User: The target is a YozE family protein from Sphingomonas.

Target sequence: MYPSAPAIAQPVTDSLPTFYAEEPAIHRQPFGGWLVKQVTHRSEWIANLAKAAKADPGFPKAGDPEEVRKYLSGRGADGDVFEAIDDAEREWERL

Starting nanobody, numbered sequentially: QVQLQESGGGLVQTGGSLRLSCKASGRTFSNLVMAWSRQAPGKQREFVASIFNFGGITYYSGSVKGRFTVSRDNAKETVYLQMNDLKPEDSAVYYCAAGETGGDAEDIDDYEYWGRGTQVTVSS

Computed backbone of the complex, before any changes:
Amino acid sequence: MYPSAPAIAQPVTDSLPTFYAEEPAIHRQPFGGWLVKQVTHRSEWIANLAKAAKADPGFPKAGDPEEVRKYLSGRGADGDVFEAIDDAEREWERL
Amino acid sequence: QVQLQESGGGLVQTGGSLRLSCKASGRTFSNLVMAWSRQAPGKQREFVASIFNFGGITYYSGSVKGRFTVSRDNAKETVYLQMNDLKPEDSAVYYCAAGETGGDAEDIDDYEYWGRGTQVTVSS
């Protein structure tokens, strides 16, 4: 018999589980959470941005790039920070 | 090694303003996170404000947020604390601190270098 959770049903016939595989079309990890790990990145701008993010307990580790931009704008971030976010976002998107 | 020297302290009336400066020497200033802390008599030293080495990013304790502004001038190797709307409870010895990145910006225990302090006294 068959179980399970919502969604894309499969009929069955004999045999199988329902899967509720959550294969979202999102990146392997959120941008903010990836960014805080980049403290030794070859780009000094990305590494510095990562260190600032890691130093901040309130940094949005579950955030996408726009949430990170909004957050850092509220902390006085200048144009160098936003260029670093752009570079980091491009790298993160290729993962 | 980093040497830090504070200046600009003094006596000021409630509601007044002061600007503290901290001159750094020794290591490359641009690689340091700079911070201010303070200690009133009989109290533990507490975090006031910090400014990261990159991008103008700042951190403030709740007690000073909106009244104090930290800034830095890398060409002069100097960090500043602009203190507005001063209150008697702001009276303390103010210390400049510096640390390498990687620690918690608001945790004074993560800062390696400390100045000798400058007294700020806010009179009623």

Reply: All structures and binding effects described here are computed predictions rather than measurements.

User: The first mutant has F52R and D104E. The nanobody's Phe52, in CDR2, rests against target Lys51, Ala52 and Ala55, while its Asp104, in CDR3, grazes Ala55 and Pro57. What happens?

Reply: The pair is predicted to impair binding severely, leaving no reliable pose. Arginine may be unwelcome beside two alanines and a lysine, though either replacement could be responsible.

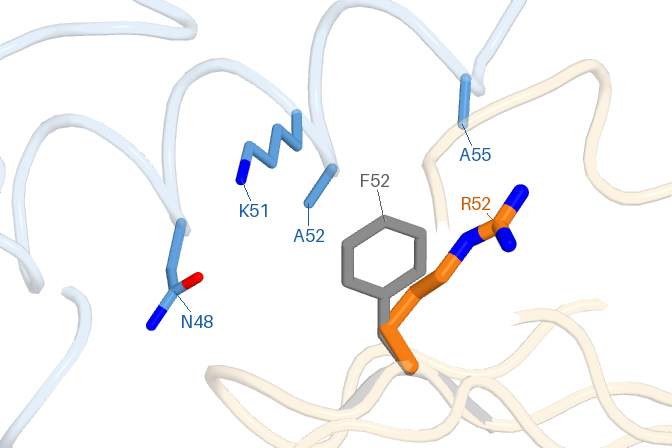
F52R near target Lys51, Ala52 and Ala55, with the old side chain gray, the new one orange and target residues blue. Throughout, dashed lines are the polar contacts of just the one model drawn; the description keeps to bonds found in a majority of the models.

User: What about F54M? This CDR2 phenylalanine contacts target Trp45, Asn48, Leu49, Asp80, Val81 and Ala84.

Reply: It is expected to hurt badly, and the complex cannot be modelled with confidence. Methionine is hydrophobic too, but this patch between helices probably needs a flat, rigid ring.

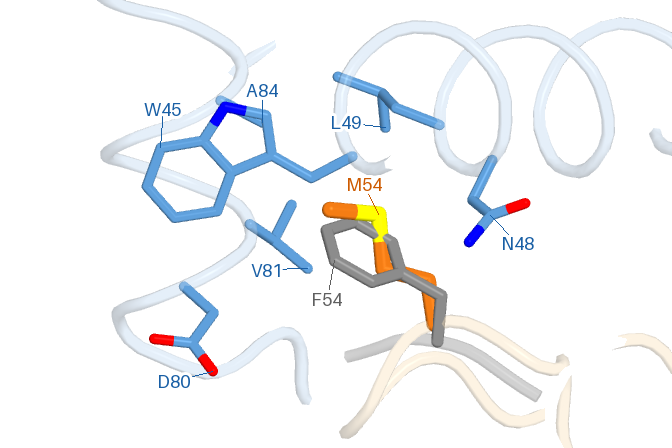
F54M among target Trp45, Leu49 and Val81.

User: And F29S with G103D? Phe29 in CDR1 has no lasting target contact, and Gly103 in CDR3 brushes target Ala55.

Reply: Together they are predicted to improve binding, and this mutant becomes the baseline. Asp103 forms a salt bridge with target Lys54, a plausible cause, although an indirect effect of Ser29 is possible. The nanobody's Phe52 loses contact with Lys51, and its Phe54 with Ala84.

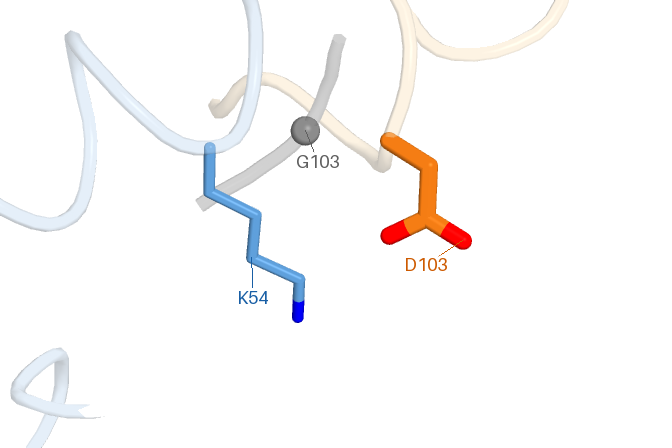
G103D beside target Lys54.

User: Suppose F52L joins F54H. Phe52 now lies on target Ala52 and Ala55, and Phe54 on the patch around Trp45.

Reply: That is expected to hurt greatly, with no dependable pose. Leucine gives up a ring and histidine brings polarity to a largely nonpolar patch; either could matter.

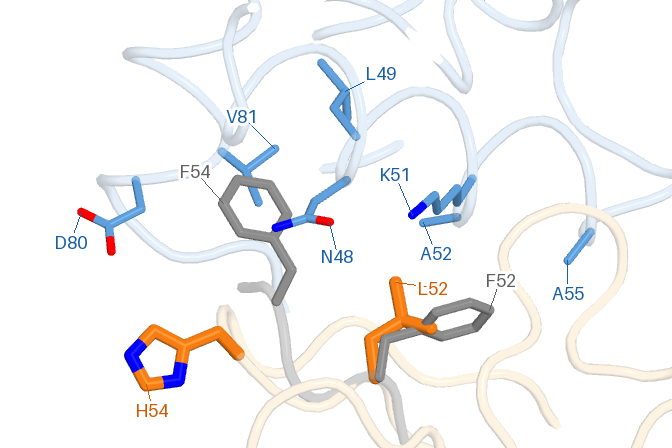
F52L and F54H near target Leu49, Ala52, Ala55 and Val81.

User: How about G55S? Gly55 in CDR2 makes a backbone-to-backbone hydrogen bond with target Asp78.

Reply: This small replacement is predicted to impair binding sharply, and no credible pose emerges. The close backbone approach may leave no room for a side chain, or require a bend that favors glycine.

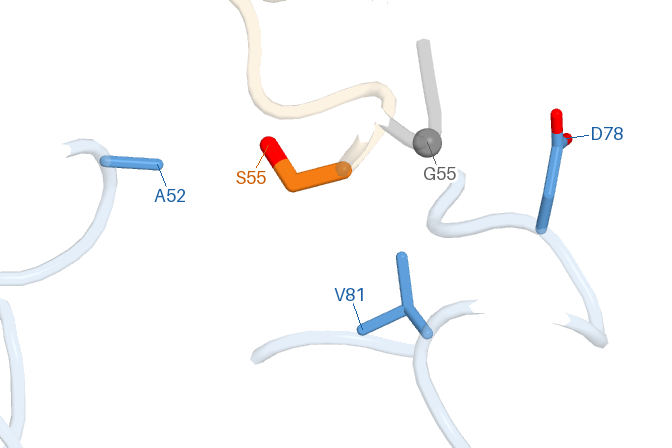
G55S near target Ala52, Asp78 and Val81.

User: What does I57T do? Ile57, also in CDR2, nestles against target Leu72, Ala77 and Val81.

Reply: Expect it to hurt considerably, as the model finds no convincing placement. Threonine keeps the branched shape but is shorter and polar, which probably suits these hydrophobic neighbors poorly.

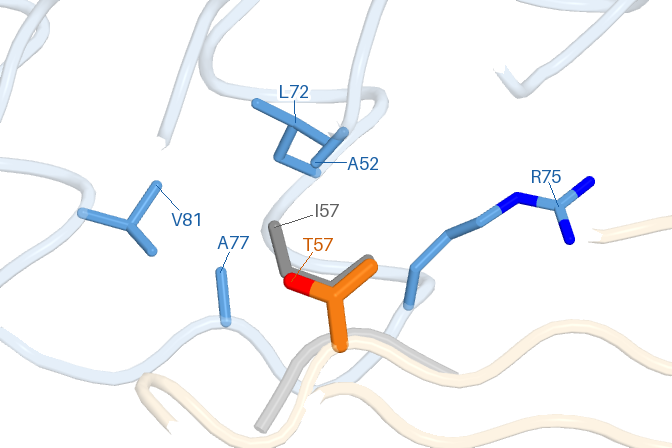
I57T facing target Leu72, Ala77 and Val81.

User: Consider F54L with G102N. Phe54 covers target Trp45, Leu49 and Val81, while Gly102 in CDR3 skims Ala55.

Reply: The combination is predicted to impair binding heavily, without a trustworthy pose. Asn102 may contribute, but the result echoes methionine at 54: hydrophobicity alone seems insufficient.

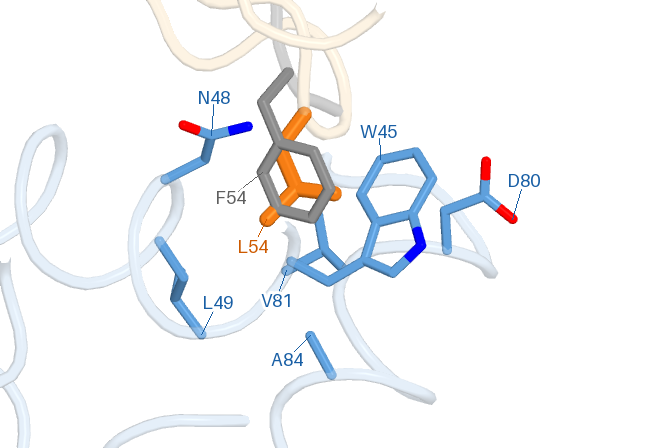
F54L among target Trp45, Leu49 and Val81.

User: What about F54Y with Y59W? Phe54 occupies that same patch, and Tyr59 in CDR2 leans on target Asp56.

Reply: Although both stay aromatic, they are expected to hurt substantially, and the pose becomes uncertain. The added hydroxyl or the larger tryptophan may not fit; this mutant cannot distinguish them.

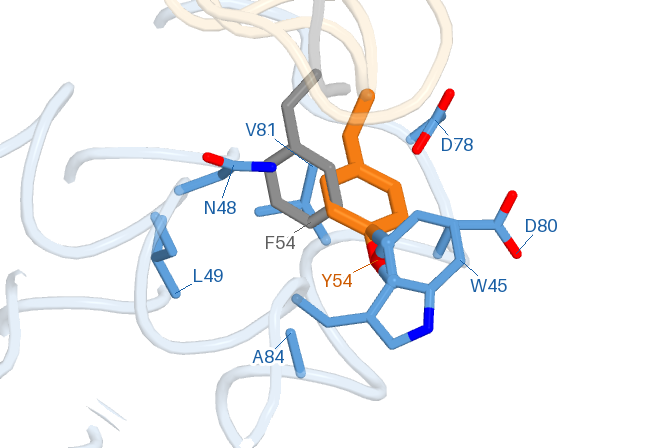
F54Y near target Trp45, Asp80, Val81 and Ala84.

User: And G55A with T101Y? Gly55 bonds to target Asp78, and Thr101 in CDR3 lightly touches Lys51 and Ala55.

Reply: These are predicted to impair binding, and the nanobody shifts. Tyr101 settles against target Lys51, while the Asp78 backbone bond passes from position 55 to Phe54. Ile57 leaves target Ala77 and Val81 for Ala52 and Asp56. Even a methyl at 55 may displace the loop, though Tyr101 could share responsibility.

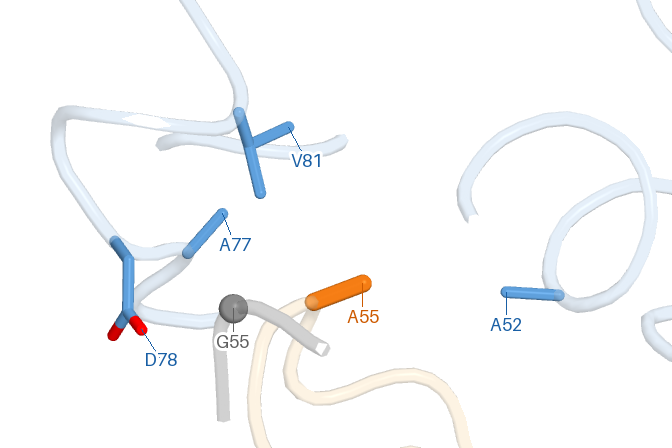
G55A near target Ala77, Asp78 and Val81.

User: How do I57S and Y59N fare? Ile57 contacts target Leu72, Ala77 and Val81, and Tyr59 contacts Asp56.

Reply: They are expected to hurt markedly, yielding no reliable complex. Two smaller, polar side chains probably sacrifice too much packing, consistent with threonine at 57.

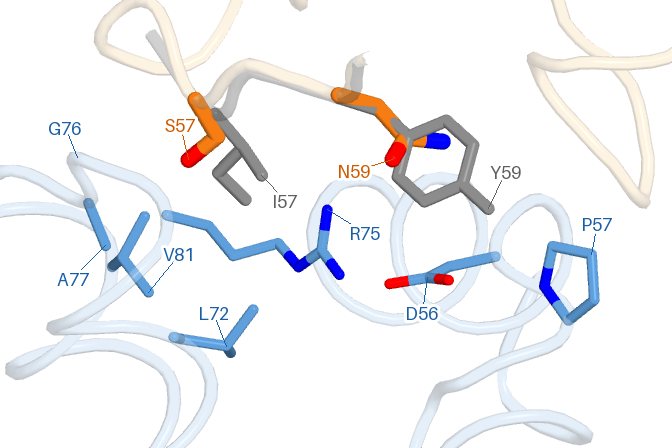
I57S and Y59N near target Asp56, Leu72 and Val81.

User: What of G56L with Y59E? Gly56 in CDR2 grazes target Arg75, Gly76 and Asp78, and Tyr59 rests on Asp56.

Reply: A large loss of binding is predicted, with no well-defined pose. Glutamate may be repelled by target Asp56, and leucine may disturb the turn, but their effects are not separated.

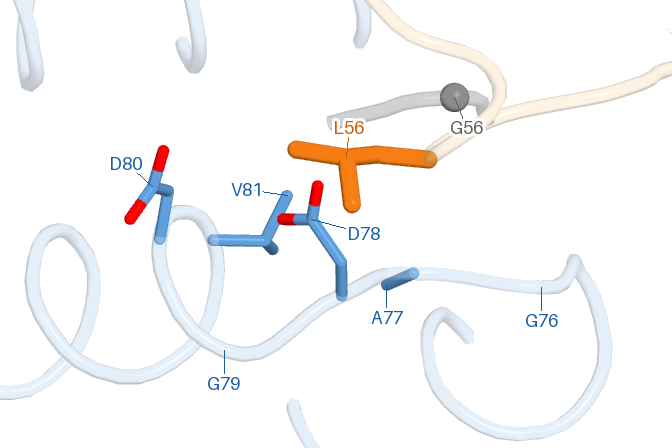
G56L beside target Gly76, Ala77 and Asp78.

User: And N31G? Asn31 in CDR1 only brushes target Asn48.

Reply: This replacement is expected to help, and it joins the baseline. Gly31 still just brushes Asn48, but the nanobody's Tyr59 gains packing with target Pro57, and Asp103 with Lys54. Local contacts don't explain the gain; perhaps glycine lets the loops settle differently.

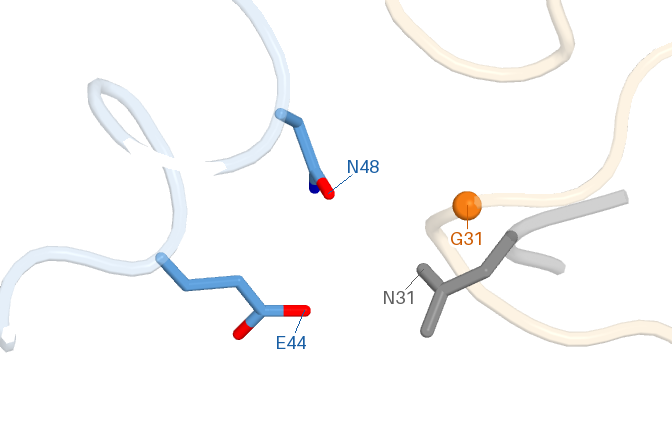
N31G near target Glu44 and Asn48.

User: What happens with G56W? Gly56 now makes glancing contact with target Arg75 and Gly76.

Reply: It is predicted to impair binding. Trp56 packs widely, including against target Leu49, Ala52, Phe59, Leu72 and Val81, and hydrogen-bonds to Asp56. However, the pose moves: Gly55 loses its bond to target Asp78, and Ile57 leaves Leu72 and Ala77. The new packing apparently fails to repay what it displaces.

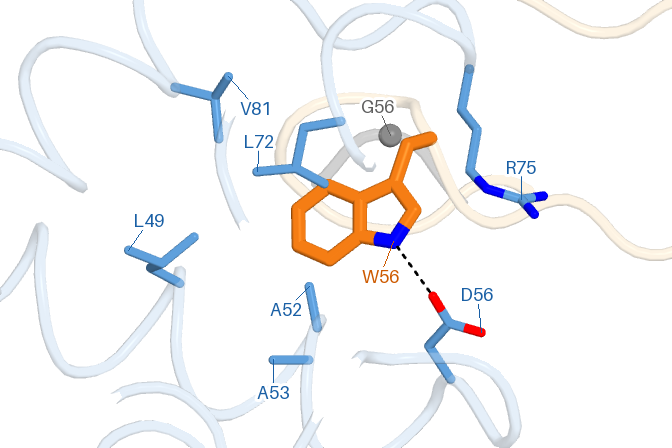
G56W among target Leu49, Ala52, Asp56 and Leu72.

User: Take S30Y with G55N. Ser30 in CDR1 hydrogen-bonds to target Glu44, and Gly55 to the Asp78 backbone.

Reply: The pair is expected to hurt severely, and no confident arrangement is found. Tyr30 might disrupt the Glu44 bond, but the result also fits the apparent need for glycine at 55.

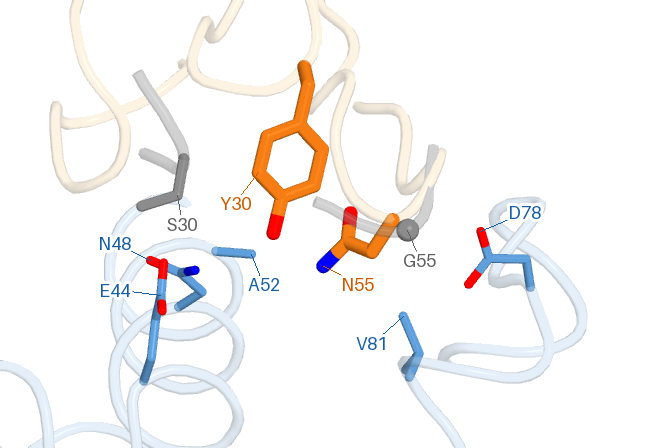
S30Y and G55N near target Glu44, Asn48 and Asp78.

User: What about N53I? Asn53 lies in CDR2 without persistent target contact.

Reply: Predicted binding is essentially unchanged, so the baseline stays. Ile53 makes no lasting contact either, and small changes elsewhere seem to cancel: Ile57 gains target Arg75 and Tyr59 bonds to the Ala52 backbone, while packing against Pro57 and Lys54 is lost.

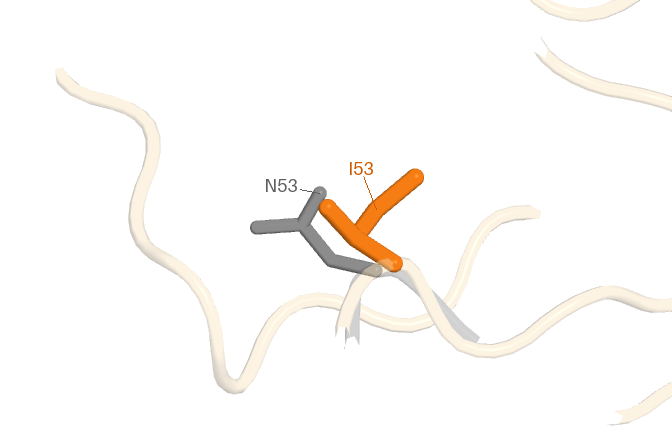
N53I, with no target residue close enough to draw.

User: And T58D with D103V? Thr58 in CDR2 hydrogen-bonds with target Arg75, partly backbone to backbone, and Asp103 pairs with Lys54.

Reply: This mutant is predicted to impair binding greatly, leaving the pose unresolved. Valine cannot keep the salt bridge, and aspartate may unsettle the backbone pairing at 58; either could explain it.

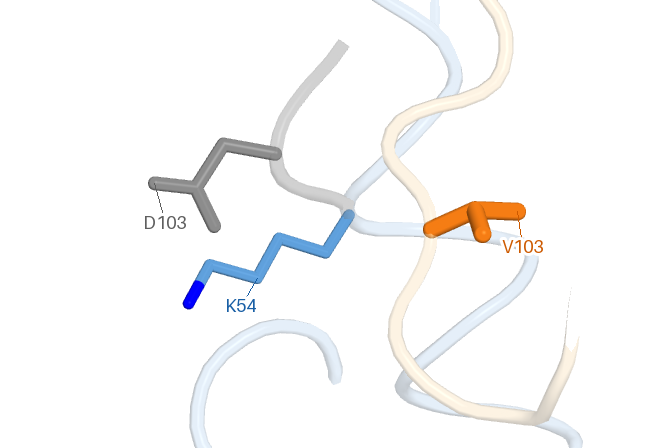
D103V beside target Lys54.

User: How about F52W with D104L? Phe52 sits on target Ala52, and Asp104 skims Ala55 and Pro57.

Reply: They are expected to hurt a great deal. Trp52 still contacts Ala52 and Leu104 grazes Ala55, but Asp103 loses its salt bridge to target Lys54, and Tyr59 loses Pro57. One or both replacements may disturb the seating of nearby residues.

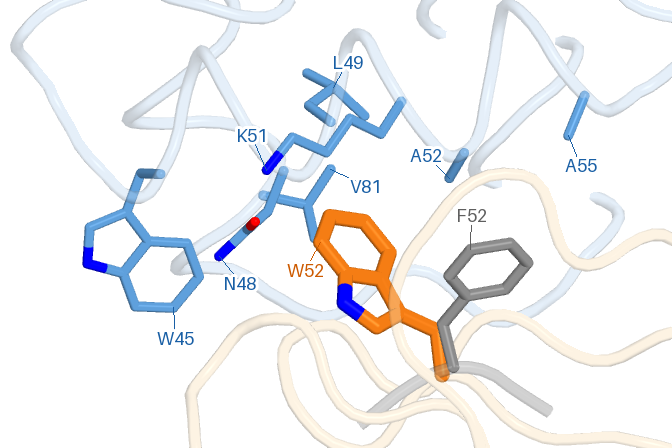
F52W near target Lys51, Ala52 and Ala55.

User: Suppose N53I comes with T58R. Asn53 has no regular target contact, and Thr58 hydrogen-bonds with target Arg75.

Reply: The pair is predicted to improve binding, and both enter the baseline. Arg58 keeps the backbone bonds to Arg75 and adds a hydrogen bond to the target's Gly76 backbone. Ile57 and Tyr59 now pack against Arg75, and Tyr59 bonds to Asp56, though packing with Pro57 and Lys54 lapses. An unfavorable approach of nanobody Lys65 to Arg75 also disappears. Since N53I alone was neutral, T58R probably drives the gain.

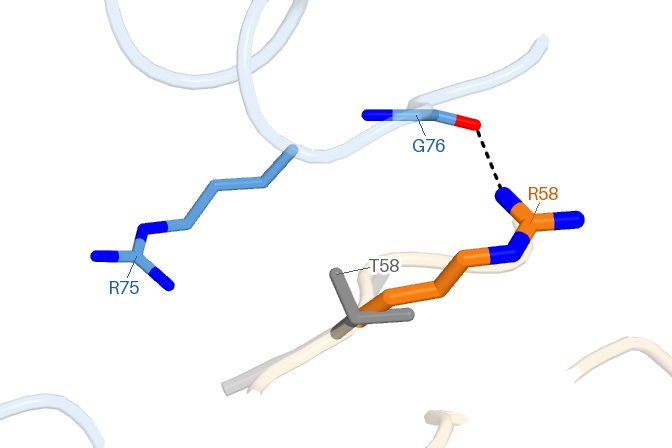
T58R beside target Arg75 and Gly76.

User: What about V33I with G56W? Val33 in CDR1 has no sustained target contact, and Gly56 brushes target Arg75 and Gly76.

Reply: They are expected to make little difference, and neither is kept. Trp56 again packs around target Leu49 and Leu72, shifting the pose and costing Gly55 its Asp78 bond. Ile33 has no steady contact, but the nanobody's Leu32 gains target Asn48 and Lys51. This may offset the cost, although the baseline has also changed since G56W appeared alone.

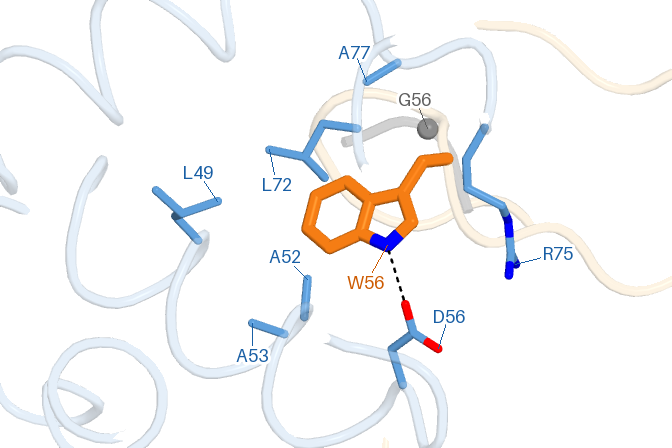
G56W among target Leu49, Asp56, Leu72 and Arg75.

User: Which design comes out best?

Reply: The one carrying F29S, N31G, N53I, G103D and T58R. It is predicted to bind far better than the start, with a confidently modelled interface.

Its sequence: QVQLQESGGGLVQTGGSLRLSCKASGRTSSGLVMAWSRQAPGKQREFVASIFIFGGIRYYSGSVKGRFTVSRDNAKETVYLQMNDLKPEDSAVYYCAAGETGDDAEDIDDYEYWGRGTQVTVSS

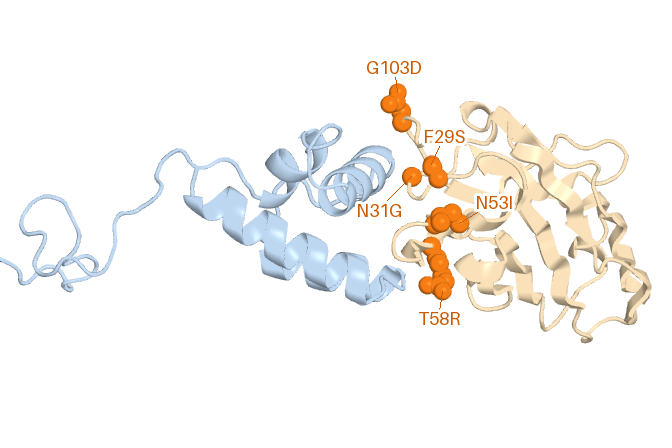
The final complex, with the target pale blue, the nanobody pale orange and side chains that differ from the start as orange spheres.

User: What does this target want from a binder?

Reply: The predictions favor an interface carried by CDR2: phenylalanine at 54 against target Trp45, Leu49 and Val81, glycine at 55 for the Asp78 backbone bond, and hydrophobic isoleucine at 57 against Leu72, Ala77 and Val81. Arginine suits 58, bonding with the target's Arg75 and Gly76. Phe52 and Tyr59 look worth keeping, though they were only changed in pairs.

At the edges, the models favor glycine at 31, serine at 30 near target Glu44 and Asn48, and probably aspartate at 103, although its Lys54 salt bridge is not among the final design's main contacts. They argue against replacing Phe54, adding a side chain at 55 or making 57 small and polar. Bulk at 56 brings no predicted gain, even when it adds contacts.